The target is the DNA-directed RNA polymerase subunit beta from Nocardia, possibly a single domain of it: MNRERGDVPAGGGGAPEAWGMIYRRAFGLDAHVQPGSGRLVVRGGKTLAALTMPSALGARVRGRLVDKSGSAGPIIAHPRSMWWTFLTLPADADLTDPLLHAEMFRHYVDIAGVNAEIALPSPGSLQSDVYRLWTDAPIGDHRPLAGDVLTAVRECVAAQRVR

The starting binder is a nanobody (VHH) of 118 residues: QLQLVESGGGLVQAGGSLRLSCTASGSTYAMGWFRQGPGKEREFVASIWRLSGSIYYADSVKGRFTISRDNAKNTLYLQMNSLKSEDTAVYYCAAFSRDSSGQLNLHWGKGTRVTVSS

Predicted complex (target, then binder):
């Protein structure tokens, strides 16, 4: 029995572009297949910013968001590197504030705002599932406010056994 | 223990250019530049994140400074153009990585001095 690896198709037809349409239509994520890499990416902007943090912190932040409002996602896990990415609405926060970036850098939190490329899971691809998968899948176009996620980060850091 | 070694500081005239380097002894998840001017608190200048590729600049340097990295050399760069007297500071490299127990640790370099004269 021969198992052949298929050639990567020129032009990228098939499943990644189908997922791009699903993300755009069902979840309000304007995703496109990135040339060269074949990854599904969405760009940060007025309605989307990504906050990426260590998975242990992410789990605590998720718990606080669920307790306060009943949902926390969408959330992407990066299982090989142990990071979580929260997809958020940035409207309530100045994500360009250098003091905010200095604070969050010290807590290992990445703020990816306008024009940042954010890679999305490609469900059903074994290679993609190793790198990215939904911890909390999107529900419609719902996203938590970036300010609420940042507040949860600060609360979790303050509650840590540091004293 | 991750080590960070900065270089490239010096004396430069206003309007001039300077390129700072920071070499890490191992791979990192993010690297950044901070600076501390005379009588001031240390402030954020720029950062770059390996996983996302995210790059951020303080408003005071945006358009004049460019951060970049060479992952093969574990080296962070800061290209500083159109330098002003208010850019005079000690520039610190910062980075973080996981230790052998999996814990994230933030590391700082010793700094490199930049003096901008008029």
């Amino acid at each position: 029995m021969n198992r052949e690896r298929g050639d990567v198709p020129a032009g990228g037809g098939g499943a990644p572009e189908a997922w791009g349409m699903i993300y755009r239509r069902a979840f309000g994520l304007d995703a496109h297949v990135q040339p060269g890499s074949g990854r599904l990416v969405v760009r940060g902007g007025k309605t989307l910013a990504a906050l990426t943090m260590p998975s242990a912190l992410g789990a605590r932040v998720r718990g606080r968001l669920v307790d306060k409002s009943g949902s926390a996602g969408p959330i992407i896990a990066h299982p090989r590197s142990m990071w979580w990415t929260f997809l958020t609405l940035p409207a309530d926060a100045d994500l360009t504030d250098p003091l905010l970036h200095a604070e969050m850098f010290r807590h290992y939190v990445d703020i990816a705002g306008v024009n940042a490329e954010i890679a999305l899971p490609s469900p059903g691809s074994l290679q993609s599932d190793v790198y990215r998968l939904w911890t909390d899948a999107p529900i419609g176009d719902h996203r938590p406010l970036a300010g609420d996620v940042l507040t949860a980060v600060r609360e979790c850091v303050a509650a840590q056994r540091v004293r | 223990q991750l080590q960070l070694v900065e270089s490239g500081g010096g004396l430069v005239q206003a309007g001039g250019s300077l390129r700072l380097s920071c070499t890490a002894s191992g791979s990192t998840y993010a690297m950044g530049w901070f600076r501390q001017g005379p009588g001031k608190e240390r402030e954020f200048v720029a950062s770059i994140w390996r996983l996302s590729g995210s790059i951020y600049y303080a408003d005071s340097v945006k358009g004049r400074f460019t951060i970049s990295r060479d992952n093969a050399k574990n080296t962070l760069y800061l290209q500083m153009n159109s330098l002003k007297s208010e850019d005079t500071a000690v520039y610190y490299c910062a980075a973080f990585s996981r230790d052998s127990s999996g814990q994230l640790n933030l590391h700082w370099g010793k700094g490199t001095r930049v003096t901008v004269s008029s």

The site combines the target's aromatic Trp83, Phe105 and Tyr108 with its acidic Asp110. Phe105 lies on a helix with His101, Ala102 and Arg106, while Trp83 and Asp110 lie on strands and Tyr108 on a loop. Numbering runs sequentially along each chain, not by an antibody scheme.

All structures and outcomes here are computed predictions, judged at the interface rather than measured. Each design mutates the baseline, the best nanobody so far, and is compared with it.

## Design 1: Ala30 and Tyr56

Binder Ala30 touches target Phe105, while binder Tyr56 rests against target His101, Ile111 and Ala112, hydrogen-bonding to the backbone of Ile111 and Ala112. What happens with Ala30 to Val plus Tyr56 to Val?

Result: The pair is predicted to weaken binding greatly, and no reliable complex emerges. Valine adds bulk at 30 and removes a ring and hydroxyl at 56, but this design cannot separate those effects.

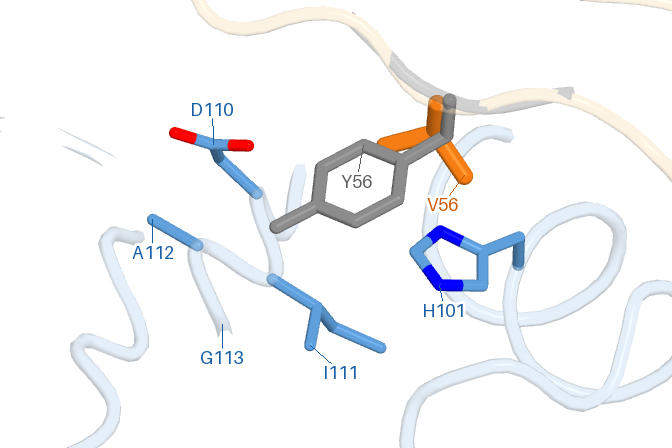
Tyr56 (gray) to Val (orange), overlaid on the baseline pose, with target His101, Asp110, Ile111 and Ala112 in blue. Only one of the repeated predictions is pictured each time, with dashes for its possible hydrogen bonds; some don't hold up in repeat predictions, and the text doesn't count them.

## Design 2: Trp49

Binder Trp49 lies against target Trp83, Phe105, Tyr108, Val109 and Asp110, and hydrogen-bonds to Asp110. How does Trp49 to Ile fare?

Result: Predicted binding is far weaker, and the nanobody's placement is uncertain. Isoleucine is hydrophobic too, but the site probably needs the indole's broad face, its hydrogen bond donor, or both.

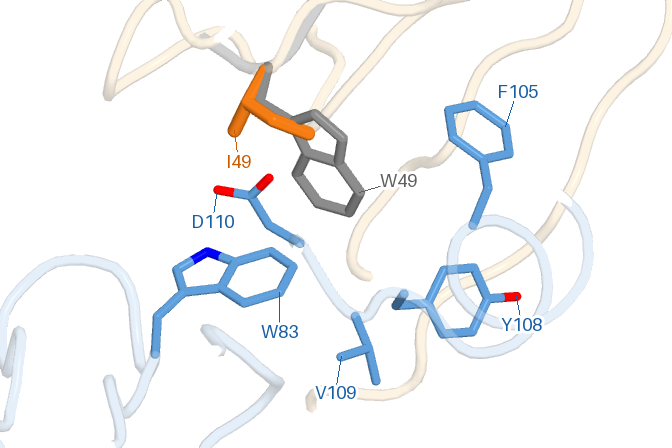
Trp49 to Ile, overlaid on the baseline pose, with target Trp83, Phe105, Tyr108 and Asp110.

## Design 3: Leu104

Binder Leu104 nestles among target Pro54, Trp83 and Tyr108, its backbone hydrogen-bonded to Tyr108. What does Leu104 to Arg do?

Result: It is predicted to weaken binding sharply, leaving no trustworthy pose. A long, charged side chain likely suits this largely nonpolar patch poorly.

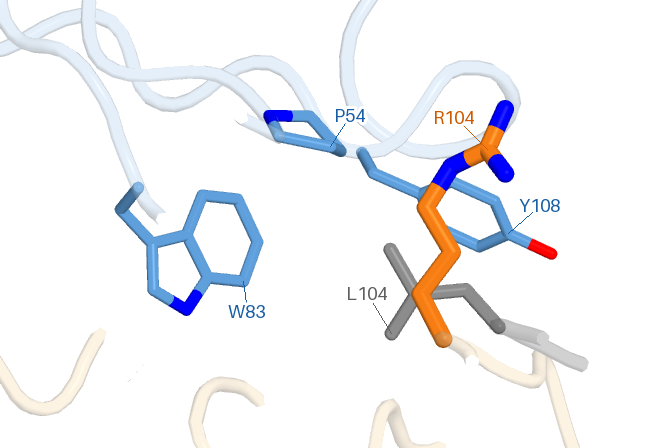
Leu104 to Arg, with target Pro54, Trp83 and Tyr108.

## Design 4: Arg98

Binder Arg98 hydrogen-bonds to the backbone of target Ser81 and Met82 and leans on Met82. What follows from Arg98 to Phe?

Result: Binding is predicted to weaken greatly. The ring only grazes those residues, and binder Tyr56 stops resting against target Ile111. Phenylalanine's side chain cannot donate hydrogen bonds to backbone carbonyls, a plausible reason for the loss.

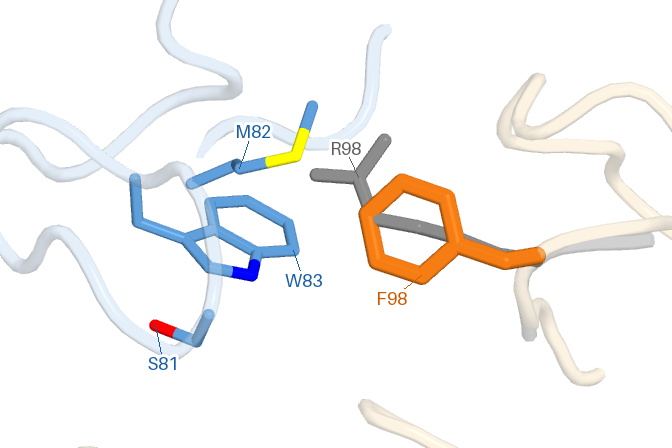
Arg98 to Phe, with target Ser81, Met82 and Trp83.

## Design 5: Ala30

The methyl group of binder Ala30 meets target Phe105. What does Ala30 to Val do alone?

Result: This mutation is predicted to weaken binding greatly, with no dependable pose. There may be too little room for a branched side chain. It could account for Design 1 by itself, so the effect of Tyr56 to Val remains unknown.

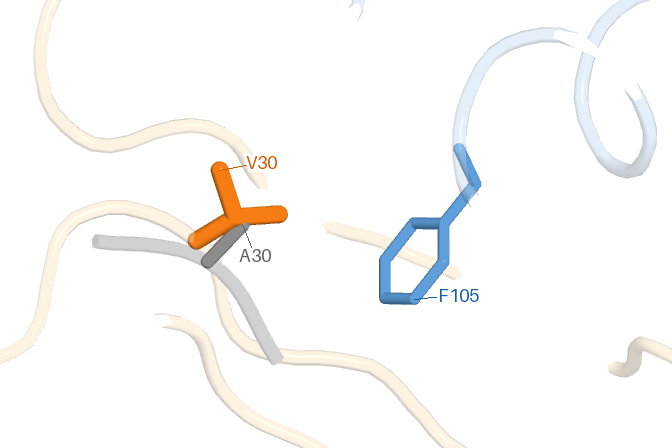
Ala30 to Val, with target Phe105.

## Design 6: Ser52

Binder Ser52 hydrogen-bonds to target Asp110. How does Ser52 to Thr compare?

Result: It is predicted to strengthen binding and joins the baseline. Threonine keeps the hydrogen bond and touches the target's own Thr52, while binder Leu51 gains contact with target His78. The extra methyl probably adds packing without sacrificing the hydroxyl's role.

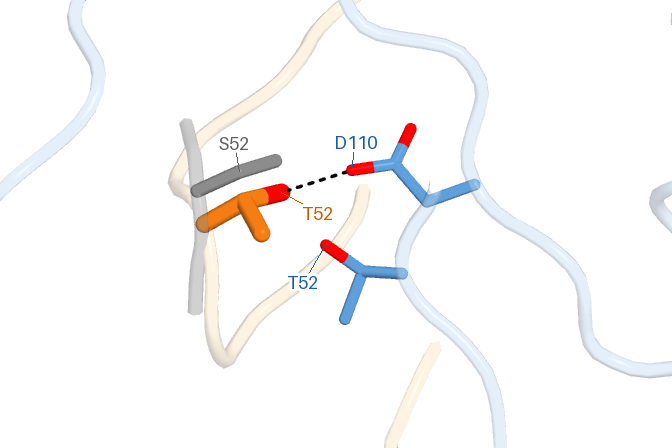
Binder Ser52 to Thr, with target Thr52 and Asp110.

## Design 7: Met31 and Phe96

Binder Met31 only brushes target Phe105, whereas binder Phe96 contacts target Trp83, Phe105 and Tyr108. What comes of Met31 to Val with Phe96 to Ile?

Result: Together they are predicted to strengthen binding, and both are carried forward. Val31 remains marginal, Ile96 keeps target Phe105 and Tyr108 but leaves Trp83, and binder Arg98 loses its hydrogen bond to target Met82. These contacts do not explain the gain, and neither mutation can claim it alone.

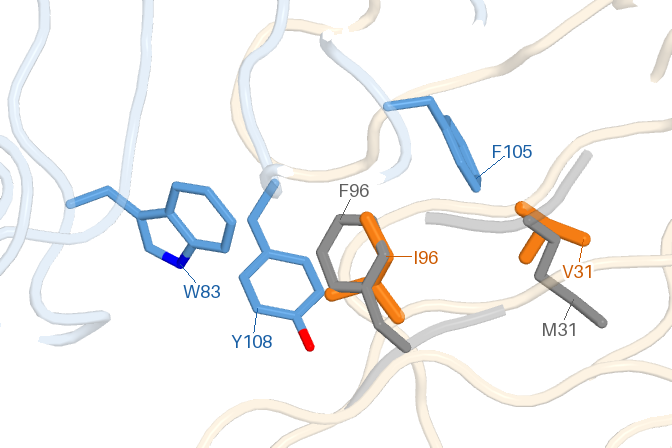
Phe96 to Ile and Met31 to Val, with target Trp83, Phe105 and Tyr108.

## Design 8: Ala94

Binder Ala94 also borders target Phe105. What is the effect of Ala94 to Tyr?

Result: Predicted binding weakens severely, and the complex cannot be modelled with confidence. Aromatic rings can stack, but here tyrosine probably crowds the space that the target's ring needs.

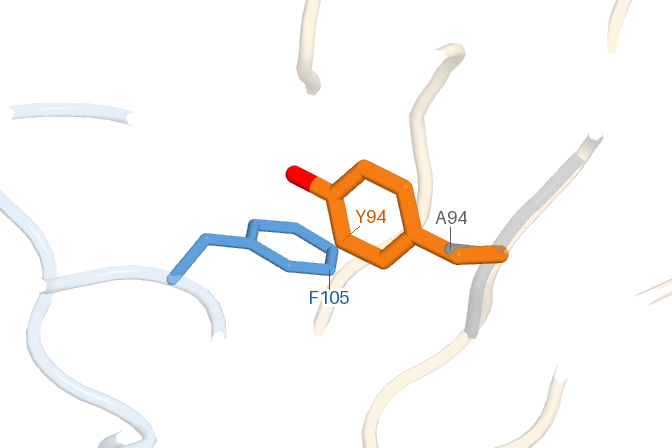
Ala94 to Tyr, overlaid on the baseline pose, with target Phe105.

## Design 9: Ala30

Binder Ala30 still sits against target Phe105. What about Ala30 to Met, a longer, unbranched side chain?

Result: Methionine is predicted to weaken binding greatly. It reaches target Phe105 and Asp110, but binder Trp49 loses target Phe105, Tyr108 and Val109 while picking up target Thr52. The added bulk seems to displace the tryptophan.

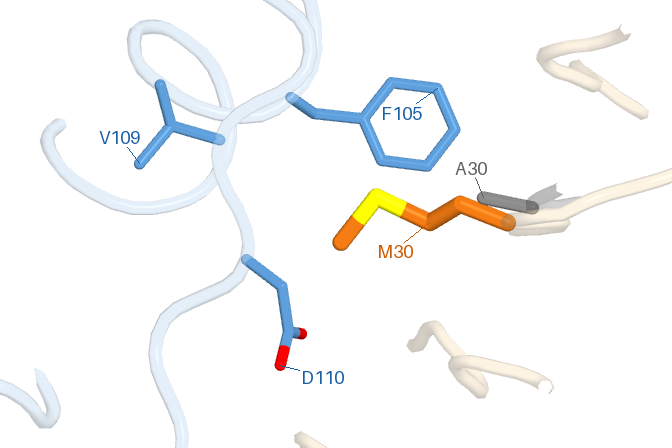
Ala30 to Met, with target Phe105, Val109 and Asp110.

## Design 10: Tyr29

Binder Tyr29 lies against target Trp83. How does the interface respond to Tyr29 to Glu?

Result: Binding is predicted to strengthen, and Glu29 enters the baseline. It stays against target Trp83 and adds a hydrogen bond, presumably from the indole NH to its carboxylate, which may explain the gain. Elsewhere, binder Phe44 gains contact with target Phe105 as binder Ala94 loses it, and binder Leu106 gives up its backbone hydrogen bond to target Tyr108.

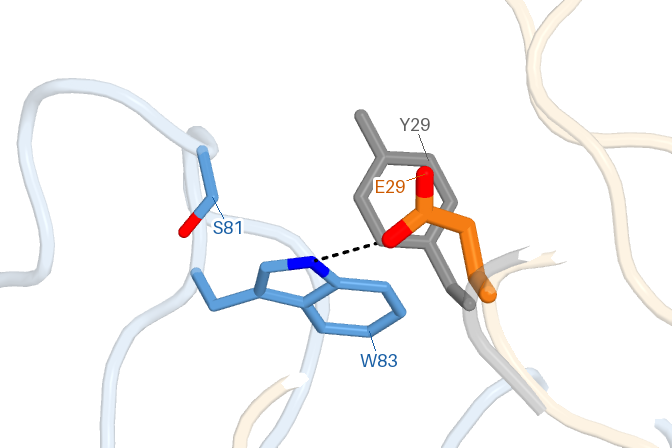
Tyr29 to Glu, with target Ser81 and Trp83.

## Design 11: Ser47 and Tyr56

Binder Ser47 touches target Phe105. Binder Tyr56 now rests on target Thr96 and His101, hydrogen-bonding to that threonine's backbone. What do Ser47 to Arg and Tyr56 to Ile do together?

Result: They are predicted to weaken binding. Arg47 forms a salt bridge with target Asp110, but Ile56 only skims target Ile111 and Ala116. Among other shifts, binder Phe44 trades target Ala102 and Phe105 for Pro98. Lost packing along the helix may outweigh the salt bridge, though either mutation could be responsible.

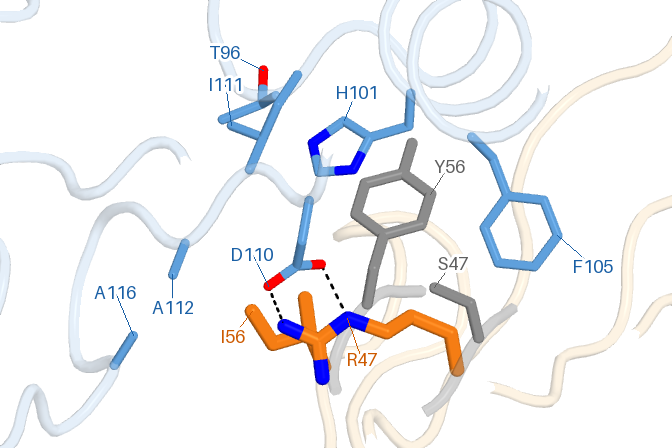
Tyr56 to Ile and Ser47 to Arg, with target Thr96, His101, Phe105, Asp110, Ile111 and Ala116.

## Design 12: Thr52 and Ile96

Binder Thr52 touches target Thr52 and hydrogen-bonds to target Asp110, while binder Ile96 contacts target Phe105 and Tyr108. Where do Thr52 to Ser and Ile96 to Tyr lead?

Result: The combination is predicted to weaken binding greatly. Ser52 retains just the hydrogen bond. Tyr96 lies against target Phe105, Arg106 and Tyr108 and hydrogen-bonds to the backbone along that stretch, yet binder Glu29 loses target Trp83 entirely. The larger ring may shift the interface, but the design also undoes a favorable mutation, so the cause is not isolated.

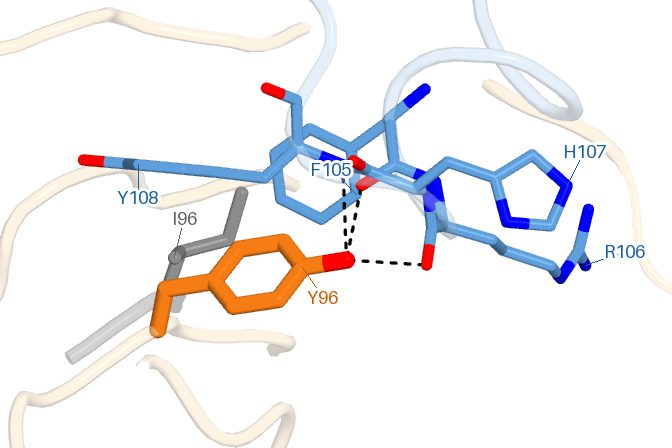
Ile96 to Tyr, with target Phe105, Arg106, His107 and Tyr108.

## Design 13: Ala30

Binder Ala30, now flanked by Glu29 and Val31, still meets target Phe105. How does Ala30 to Val behave in this setting?

Result: Again, predicted binding is far weaker. This time Val30 can be seen touching target Phe105, while binder Trp49 loses that contact. As with methionine, extra bulk appears to come at the tryptophan's expense.

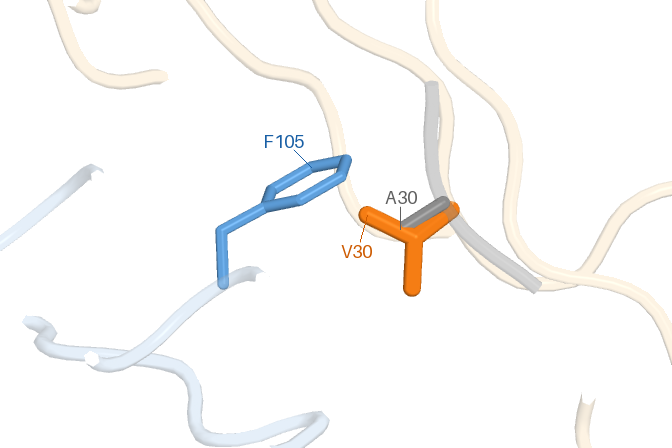
Ala30 to Val, with target Phe105.

## Design 14: Thr52

Binder Thr52 contacts target Thr52 and offers its hydroxyl to target Asp110. What does Thr52 to Lys bring?

Result: Lysine is predicted to weaken binding. It forms a salt bridge with target Asp110 but leaves target Thr52. Binder Glu41, Glu43 and Phe44 gain contacts around target Pro98 and Leu99, while binder Phe44 and Ser47 lose target Phe105. The long side chain may nudge the nanobody away from that ring.

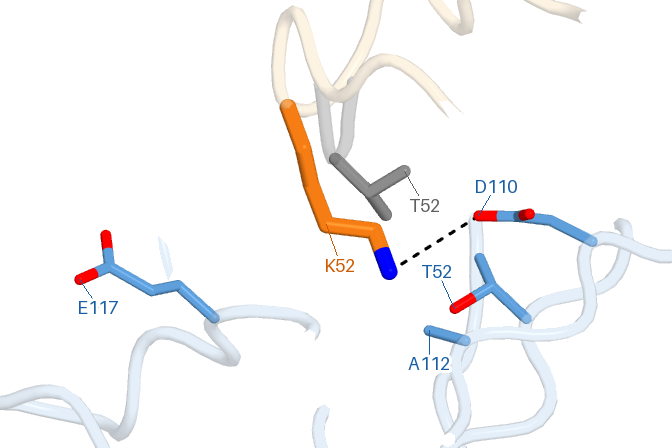
Binder Thr52 to Lys, with target Thr52, Asp110, Ala112 and Glu117.

## Design 15: Glu29 and Ser47

Binder Glu29 touches and hydrogen-bonds to target Trp83, and binder Ser47 adjoins target Phe105. What happens with Glu29 to Met plus Ser47 to Trp?

Result: Binding is predicted to weaken greatly, with no credible placement of the nanobody. Methionine lacks the carboxylate and tryptophan may crowd target Phe105, but their contributions cannot be told apart.

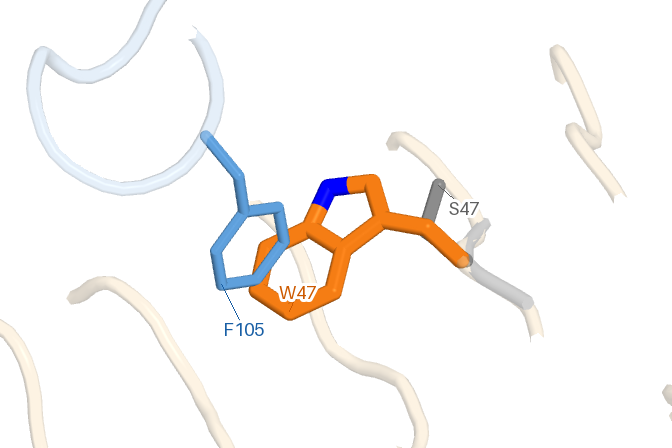
Ser47 to Trp, overlaid on the baseline pose, with target Phe105.

## What the predictions favor

Design 10 ranks highest, with a confidently modelled interface and much stronger predicted binding than the start. It carries Tyr29 to Glu, Met31 to Val, Ser52 to Thr and Phe96 to Ile.

Its sequence is: QLQLVESGGGLVQAGGSLRLSCTASGSTEAVGWFRQGPGKEREFVASIWRLTGSIYYADSVKGRFTISRDNAKNTLYLQMNSLKSEDTAVYYCAAISRDSSGQLNLHWGKGTRVTVSS

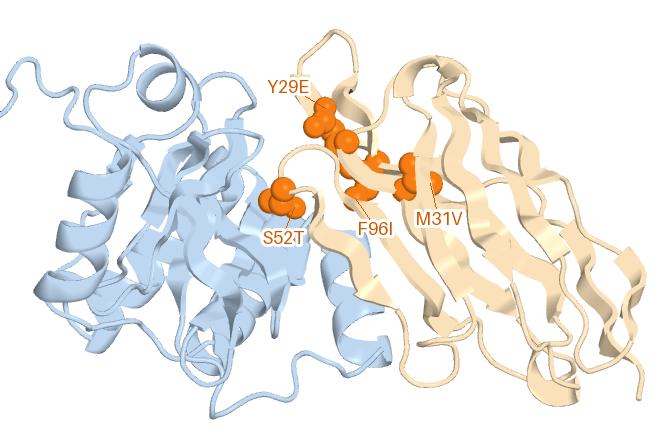
The whole complex, with the target pale blue, the binder pale orange and side chains that differ from the start as orange spheres.

The predictions favor a close, uncrowded fit around target Phe105. The binder supplies aromatics at Phe34, Phe44 and Trp49, aliphatic chains at Leu106 and Ile96 (favored together with Val31), and small residues at 30, 47 and nearby 94. Binder Trp49 spans the target's aromatic patch and Asp110, while nonpolar Leu104 covers target Pro54, Trp83 and Tyr108.

Around that core, the favored polar groups have specific partners: binder Glu29 with target Trp83, binder Thr52 with target Asp110, and binder Arg98 with the backbone of target Ser81. Binder Tyr56 bonds to the backbone of target Thr96, although it and Ser47 are only ever mutated alongside another residue.

The predictions argue against enlarging binder Ala30 or Ala94, shrinking Trp49, putting a charge at 104 or removing the hydrogen bond donors at 98. They also disfavor a salt bridge to target Asp110 when it comes with lost packing around target Phe105.